# Reading a minibinder interface on PnpD

The target is protein PnpD from Pseudomonas.

Target sequence: MALHHKLCHTLGVTFNLPHAETHTIVLPDAIAYNEDHAKAQTARISFALGVEGTVPGAALALYDLAVELGAPTALESLGVGEGDMQRAADIALQNPYWNPAPIEHDAILKLLSNALQGNRPA

Starting minibinder sequence: SLSIRDAVDAAAVIMDGGEAPELDPIPERIVERLRRRGEGSPRAERLRRRLIRLLEVRQELAREAAAAQ

Predicted structure:
Amino acid sequence: MALHHKLCHTLGVTFNLPHAETHTIVLPDAIAYNEDHAKAQTARISFALGVEGTVPGAALALYDLAVELGAPTALESLGVGEGDMQRAADIALQNPYWNPAPIEHDAILKLLSNALQGNRPA
Amino acid sequence: SLSIRDAVDAAAVIMDGGEAPELDPIPERIVERLRRRGEGSPRAERLRRRLIRLLEVRQELAREAAAAQ
């Protein structure tokens, strides 16, 4: 998924964040961002997670899986803050990359702020 | 741990529609290891089954991409 990899690369390179934790924290929000443009893929993840036909979709199911596994859910636990999310959004948008959904600065910043705080994806 | 990273990688491949076949096929050893590592509690068994399903879907996509080449 282009957005997930782009954001994680930006965060990792810019702030020297650990790879596995960064990818785990960002993935649920990246899936939520793209789910209207990747419904078949989202449905396969939901089927695999056993949540097809429930209120939570694939993004929420992956977030809850991370919680159950004891994995970190918030980028702030890795030592970054809201100002860093502003910088990451600016850097990530300097070189656009292909993504199923349109890439918009305010939407990306909202994604990163949600990942920063470790909120369940909206 | 191997389980959460594998789940994240599997979900990412699924989101790309299996168009990233360059990822190594999911080793059946990883799936078999997950099946054996259950703690016996209903929660641990449910979690293990979810991880196995994600890895199996990723494996199917990798096989489908290879067959189309």

Every structure and binding outcome here is a prediction, with no laboratory measurement of affinity behind it.

## Target R44 and the hydrophobic core

Problem: In the starting design, binder L61 on helix 3 rests against target R44. What does L61S do?

Solution: The modelled interaction gets much stronger, and this variant becomes the parent, the design that receives further mutations. Serine only grazes R44. A small polar residue may suit this charged neighbour better than leucine, though the contacts alone do not explain so large a gain.

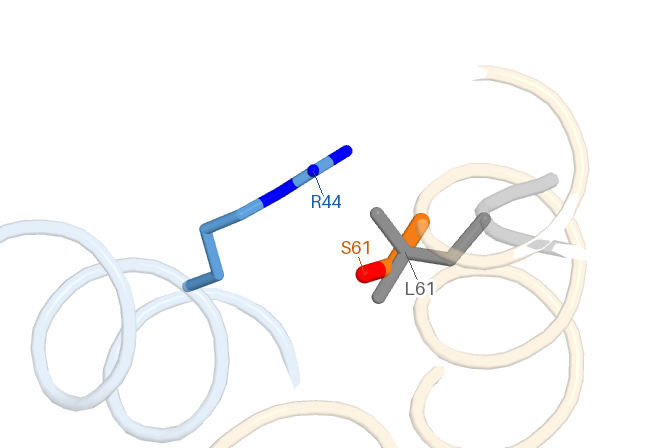
Binder mutation L61S beside target R44, with the old side chain gray, the new one orange and target residues blue. The close-ups each come from a single predicted structure, whose polar contacts are dashed; some don't hold up in repeat predictions, and the text doesn't count them.

Problem: Binder M15 on helix 1 nestles among target M1, I31, Q41, T42 and I45. How does M15E fare?

Solution: The predicted effect is strongly negative, and the binder can no longer be placed with confidence. Glutamate probably pays heavily for bringing a charge into a largely nonpolar pocket.

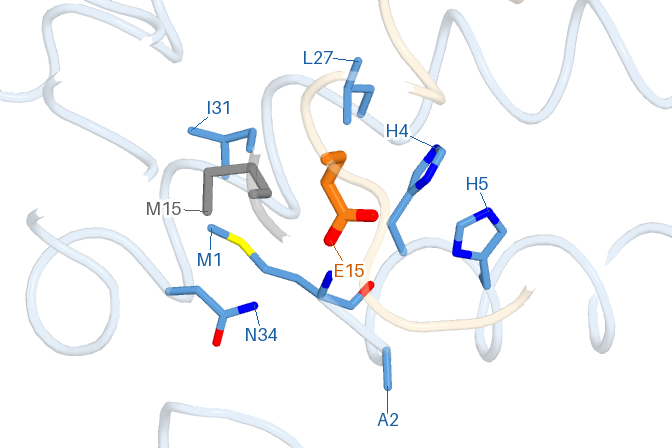
M15E with target M1, H5, L27 and I31 among the residues drawn.

Problem: Binder L54 on helix 3 lies against target I45 and A48. What follows from L54N?

Solution: The modelled interaction becomes far weaker, with no reliable bound arrangement. Asparagine is close to leucine in size, but its amide likely finds no hydrogen-bond partners on this greasy patch.

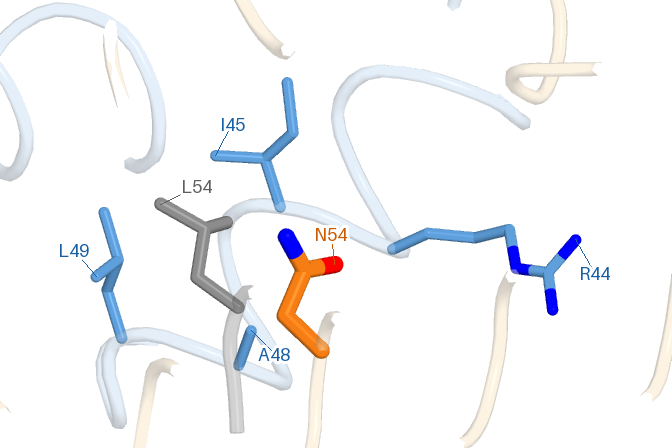
L54N laid onto the parent's pose, near target I45, A48 and L49.

Problem: Binder V8 touches target H23, T24 and L27, binder A11 touches target L62, and binder Q59 has no steady partner. What happens with V8L, A11V and Q59A together?

Solution: The effect on predicted binding is severely negative, and the pose becomes uncertain. The larger side chains on helix 1 may crowd a close fit, but no single mutation can be blamed.

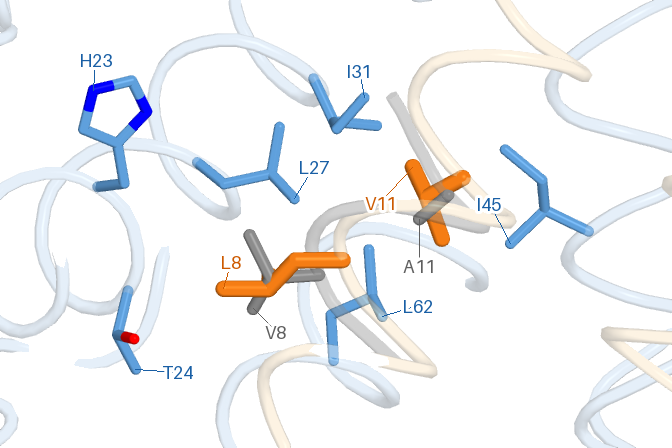
V8L and A11V facing target H23, T24, L27 and L62.

Problem: The parent still has L54 against target I45 and A48. What about L54I?

Solution: Predicted binding is about unchanged, so the parent keeps leucine. Isoleucine touches target A48 and L49, while binder R43 loses a salt bridge to target E68. Set beside the asparagine result, this suggests that nonpolar bulk matters here, with some freedom in shape.

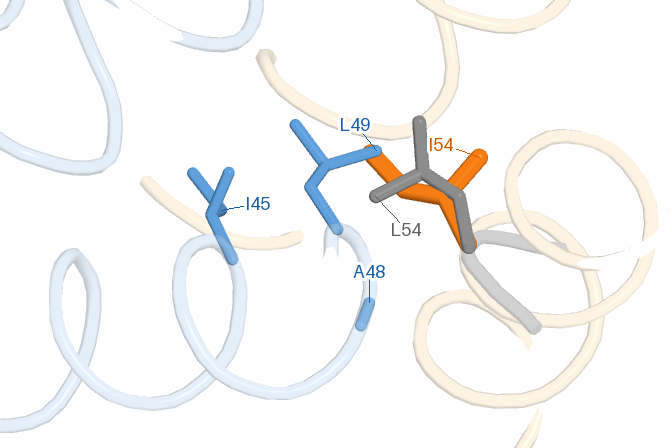
L54I beside target I45, A48 and L49.

## Target E68 and the length of helix 3

Problem: Binder I4 contacts target L65, A66, L69 and A71. Binder R50 lies against target L49 and pairs with target E68, while binder E64 pairs with target R44. How do I4V, R50I and E64R fare together?

Solution: The modelled interaction weakens, and the parent stays. V4 no longer reaches target L65, which I50 now touches, and binder R46 replaces binder R43 at E68. R64 puts a positive charge near target R44. That repulsion and the smaller valine are plausible costs, but this variant cannot separate them.

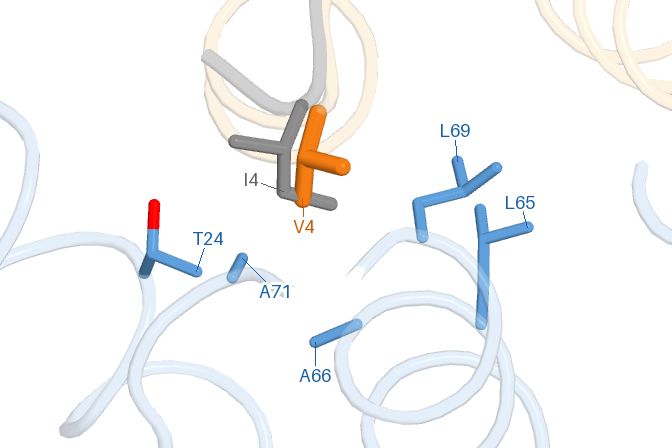
I4V near target L65, A66, L69 and A71.

Problem: Binder E60 on helix 3 just brushes target R44. Does E60D make a difference?

Solution: The predicted effect is neutral, and E60 is retained. Aspartate also only skims R44. With the charge preserved and the contact so light, side-chain length seems to matter little.

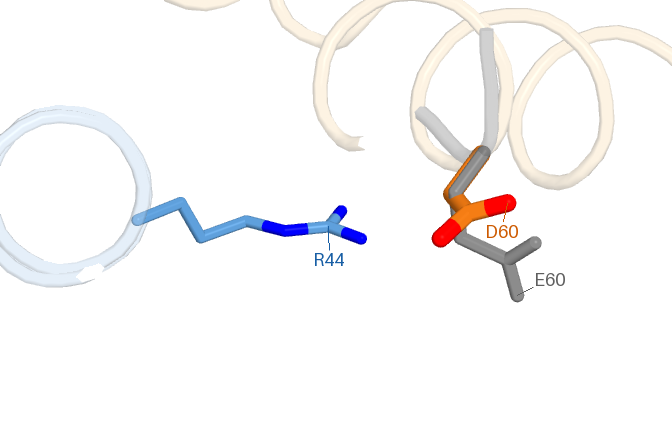
E60D near target R44.

Problem: Binder R53 leans on target A48 and hydrogen-bonds to its backbone. What does R53Q do?

Solution: The modelled interaction weakens sharply, leaving no trustworthy pose. Glutamine can also donate hydrogen bonds, but it is shorter and uncharged, so arginine's reach or charge probably matters here.

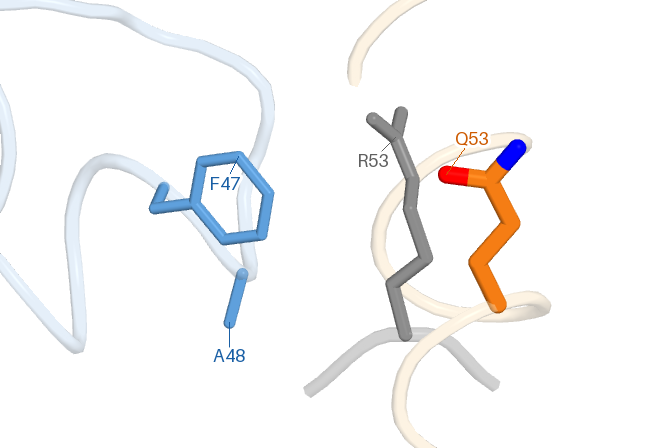
R53Q beside target F47 and A48.

Problem: Binder G18, in a loop, and binder R58, on helix 3, have no lasting target contacts, while binder S61 grazes target R44. What comes of G18S, R58Q and S61V?

Solution: The predicted effect is negative, so none is kept. V61 settles against R44, while S18 and Q58 still lack steady partners. The contacts do not explain the loss, which could come from any of the mutations, perhaps through the binder's own shape.

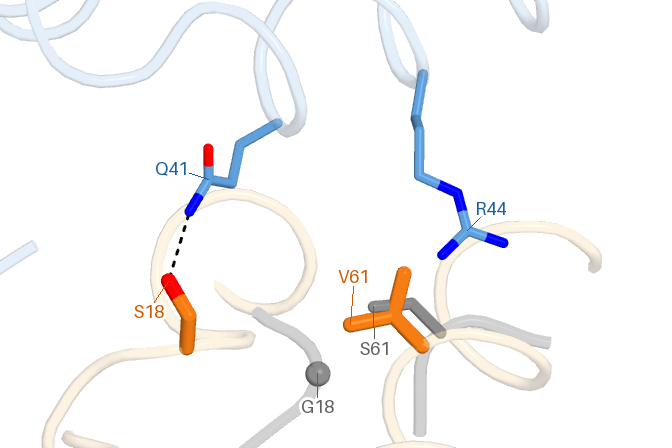
S61V and G18S, with target Q41 and R44.

Problem: Binder R50 still touches target L49 and forms a salt bridge with target E68. What does R50I do alone?

Solution: The modelled interaction strengthens, making this the new parent. I50 keeps the L49 contact, binder R46 pairs with E68, and binder R43 gains a hydrogen bond to the E68 backbone. Binder A12 now meets target L27, while binder A11 leaves target L62.

Isoleucine likely suits the nonpolar surface while neighbouring arginines look after the charge. The earlier loss in the variant containing R50I therefore points to I4V, E64R or the combination.

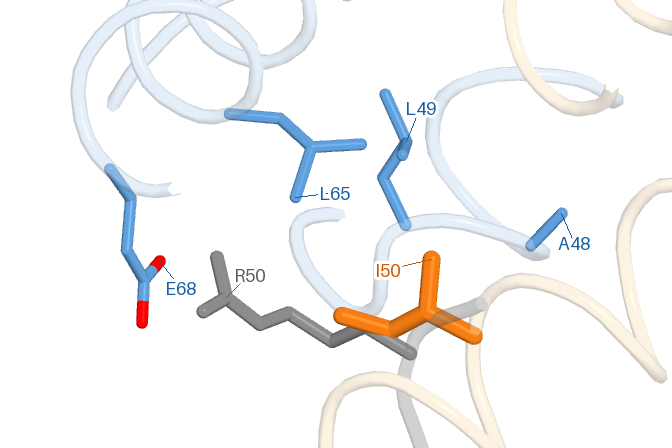
R50I among target A48, L49, L65 and E68.

## Hydrophobic patches and their charged borders

Problem: In this parent, binder I4 sits among target T24, L65, A66, L69 and A71. How does I4W fare?

Solution: Predicted binding gets weaker, and isoleucine stays. Tryptophan reaches target L62 but gives up A71. Farther along helix 1, binder A12 loses target L27 and binder D16 loses its hydrogen bond to target H5, so the large ring may be shifting the helix.

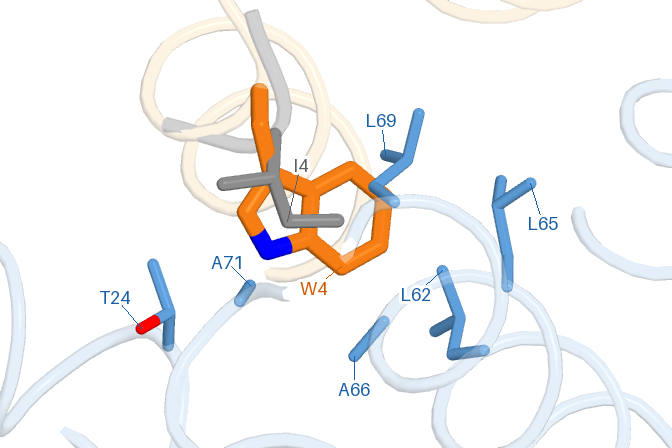
W4 and the original isoleucine among target T24, L62, L65, A66, L69 and A71.

Problem: Binder R53 holds the backbone of target A48, binder V57 rests on target R44, and binder E64 forms a salt bridge with R44. What is the effect of R53I, V57I and E64Q?

Solution: The predicted effect is strongly negative, and no dependable pose emerges. Isoleucine's side chain cannot hydrogen-bond, and glutamine cannot form a salt bridge. The R53Q result makes position 53 a suspect, though the other mutations may contribute.

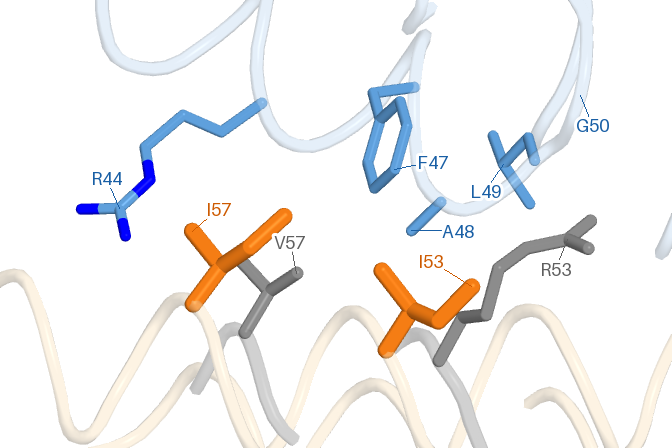
R53I and V57I laid onto the parent's pose, near target R44, F47 and A48.

Problem: Binder R43 engages target E68 through a salt bridge and a backbone hydrogen bond. What happens with R43S?

Solution: The modelled interaction gets weaker, so arginine remains. Serine hardly reaches E68, and binder A12 slips off target L27. The binder's R46 apparently cannot make up for the long, positive side chain that is lost.

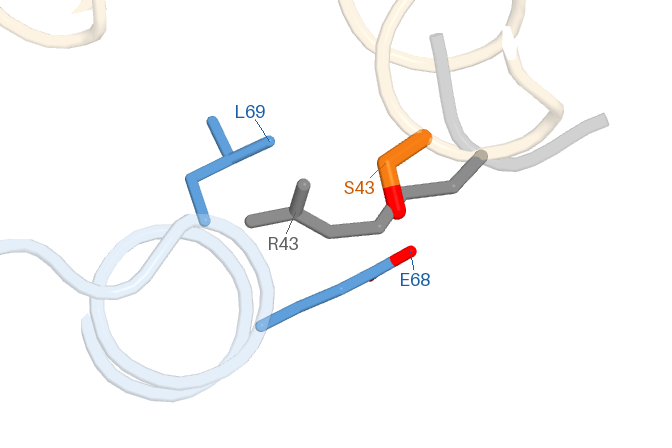
R43S near target E68 and L69, with the parent laid onto the new pose.

Problem: Binder A7 on helix 1 makes only glancing contact with target L65. What does A7F change?

Solution: Predicted binding holds roughly level, and the parent keeps alanine. The ring lies against target L65 and L69, and binder A11 regains target L62, but binder D16 stops resting against target M1. There seems to be room for the ring, yet added contact brings no clear benefit.

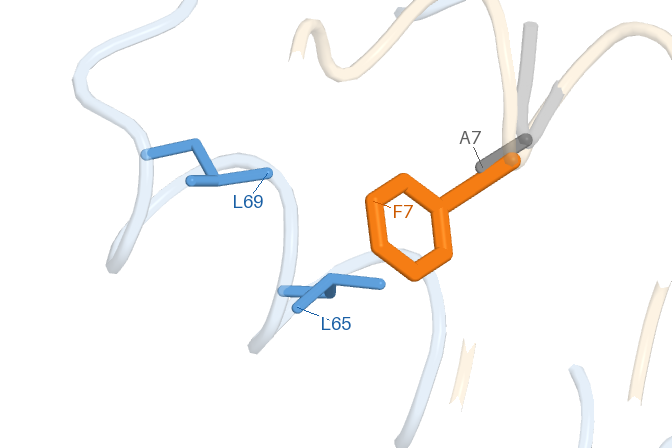
A7F beside target L65 and L69.

Problem: Binder S61 still only skims target R44. With I50 now present, what does S61L do?

Solution: The predicted effect is negative, and serine stays. Leucine again presses against R44. Binder A11 gains target I45 and binder I50 gains target L65, but binder A12 loses target L27 and binder R43 loses its salt bridge to target E68. In agreement with L61S, this suggests that leucine's bulk disturbs how the binder sits.

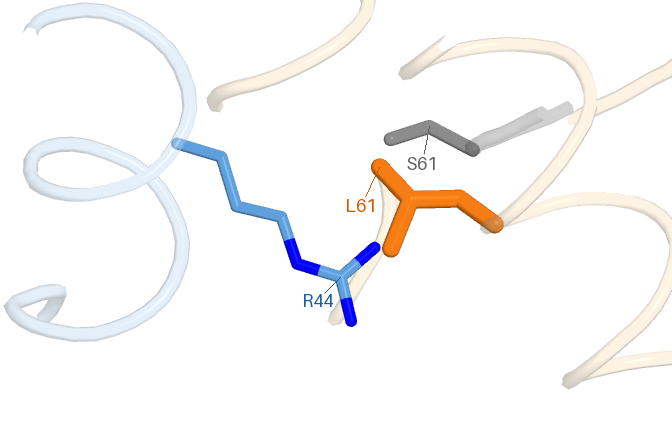
S61L next to target R44.

## From the target's N-terminal region to R44

Problem: Binder V8 lies against target H23, T24 and L27, binder R46 pairs with target E68, and binder L54 touches target A48. How do V8P, R46K and L54V fare?

Solution: The modelled interaction is much weaker, and the binder's placement is unresolved. Proline lacks the backbone NH that a helix relies on, so it may distort helix 1. The changes to lysine and the smaller valine could also cost something.

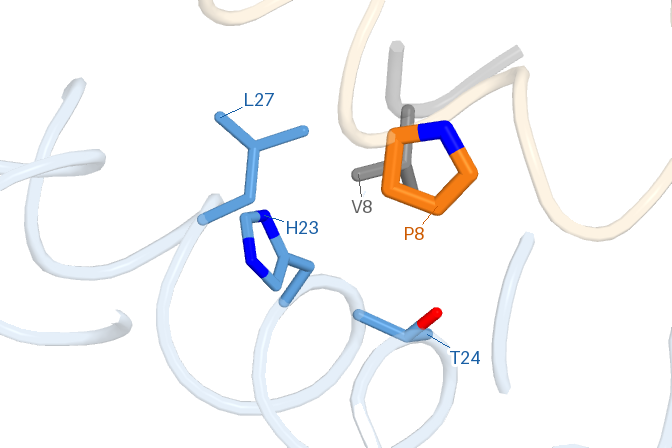
V8P facing target H23, T24 and L27.

Problem: Binder D16 touches target M1 and hydrogen-bonds to its backbone and to target H5. What follows from D16W?

Solution: Predicted binding drops steeply, so aspartate is kept. Tryptophan spreads over target A2, H4, L27, A30, I31 and W98 and hydrogen-bonds to target N99. However, the original hydrogen bonds vanish, binder M15 loses target M1, and binder I4 loses target A71. The broad new contact seemingly cannot repay the lost polar anchoring and the rearrangement of helix 1.

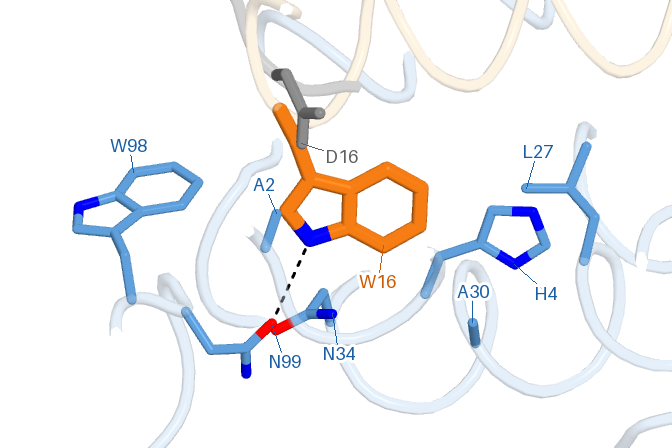
D16W with target A2, H4, L27, W98 and N99 among the residues drawn.

Problem: Binder I26 on helix 2 has no steady target contact, binder V57 rests against target R44, and binder S61 brushes R44. What do I26R, V57A and S61V do together?

Solution: The modelled interaction gets stronger, and this variant becomes the parent. V61 now lies against R44, neither A57 nor R26 has a steady target partner, and binder A11 gains target I45. Binder D16 sits less closely against target M1.

Shrinking position 57 may make room for valine one helical turn away, which would fit S61V appearing in a weaker variant that kept V57. R26 might instead help the binder's own surface, and none of these mutations is tested alone.

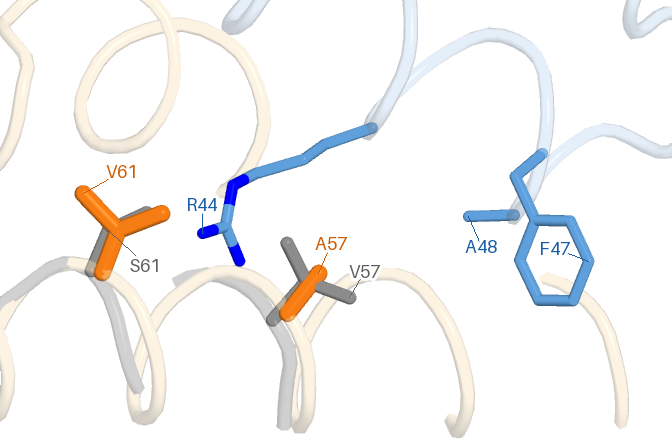
V57A and S61V near target R44, F47 and A48.

Problem: Binder I14 contacts target Q41, R44 and I45, binder I50 lightly touches target A48, L49 and L65, and binder E64 pairs with R44. What results from I14Q, I50V and E64Y?

Solution: The predicted effect is heavily negative, with no convincing pose, and the parent stands. The variant puts a polar group beside target I45, trims a nonpolar side chain and removes a salt bridge. Any of these could contribute.

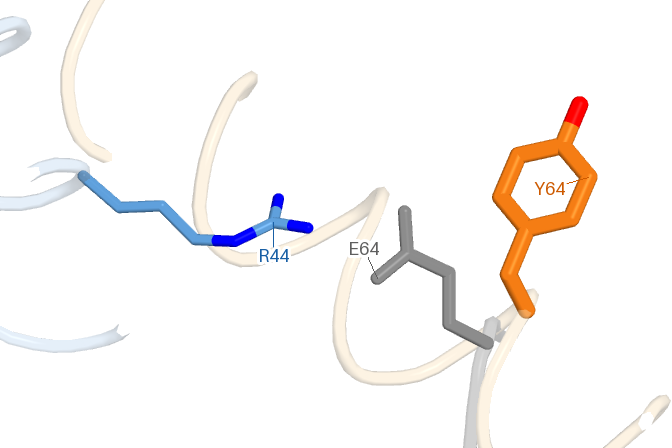
E64Y laid onto the parent's pose, beside target R44.

## What PnpD wants from a binder

The best design carries I26R, R50I, V57A and L61V relative to the start. Its predicted binding is far stronger, and its interface is modelled with confidence.

Final sequence: SLSIRDAVDAAAVIMDGGEAPELDPRPERIVERLRRRGEGSPRAERLRRILIRLLEARQEVAREAAAAQ

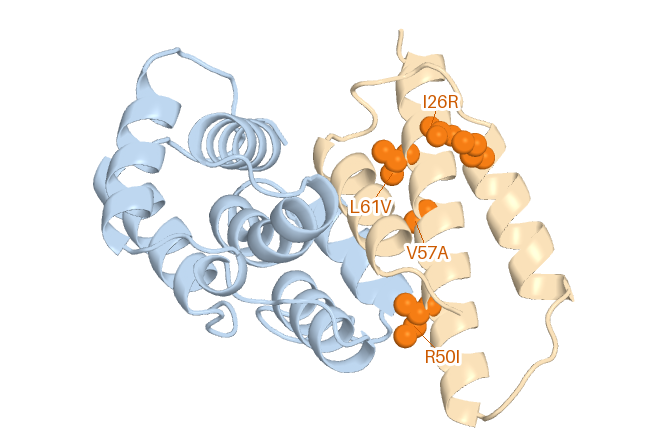
The final complex, with the target pale blue, the binder pale orange and side chains that differ from the start as orange spheres.

The predictions favor a closely fitted, nonpolar face on helix 1. Binder I4 sits by target L65, A66, L69 and A71, V8 by target H23, T24 and L27, and A11 and I14 by target I45. Binder M15 fills the pocket around target I31 and I45, next to the small, polar binder D16, which hydrogen-bonds to target M1 and H5.

On helix 3, they favor leucine or isoleucine at binder position 54, against target A48 and L49, and isoleucine over arginine at 50. Binder L47 covers target L69. Arginine is preferred at binder position 53, by target A48, and at 43, which shares target E68 with binder R46.

Around target R44, the predictions favor acidic partners, binder E60 and E64, and a modest side chain at 61: serine, or valine in the company of A57 and R26. Every variant that replaces E64 is predicted to be weaker, though each also carries other mutations.

The changes to avoid, according to these predictions, are a charge at binder position 15, a polar residue at 54, tryptophan at 4 or 16, leucine at 61, and the loss of arginine at 43 or 53.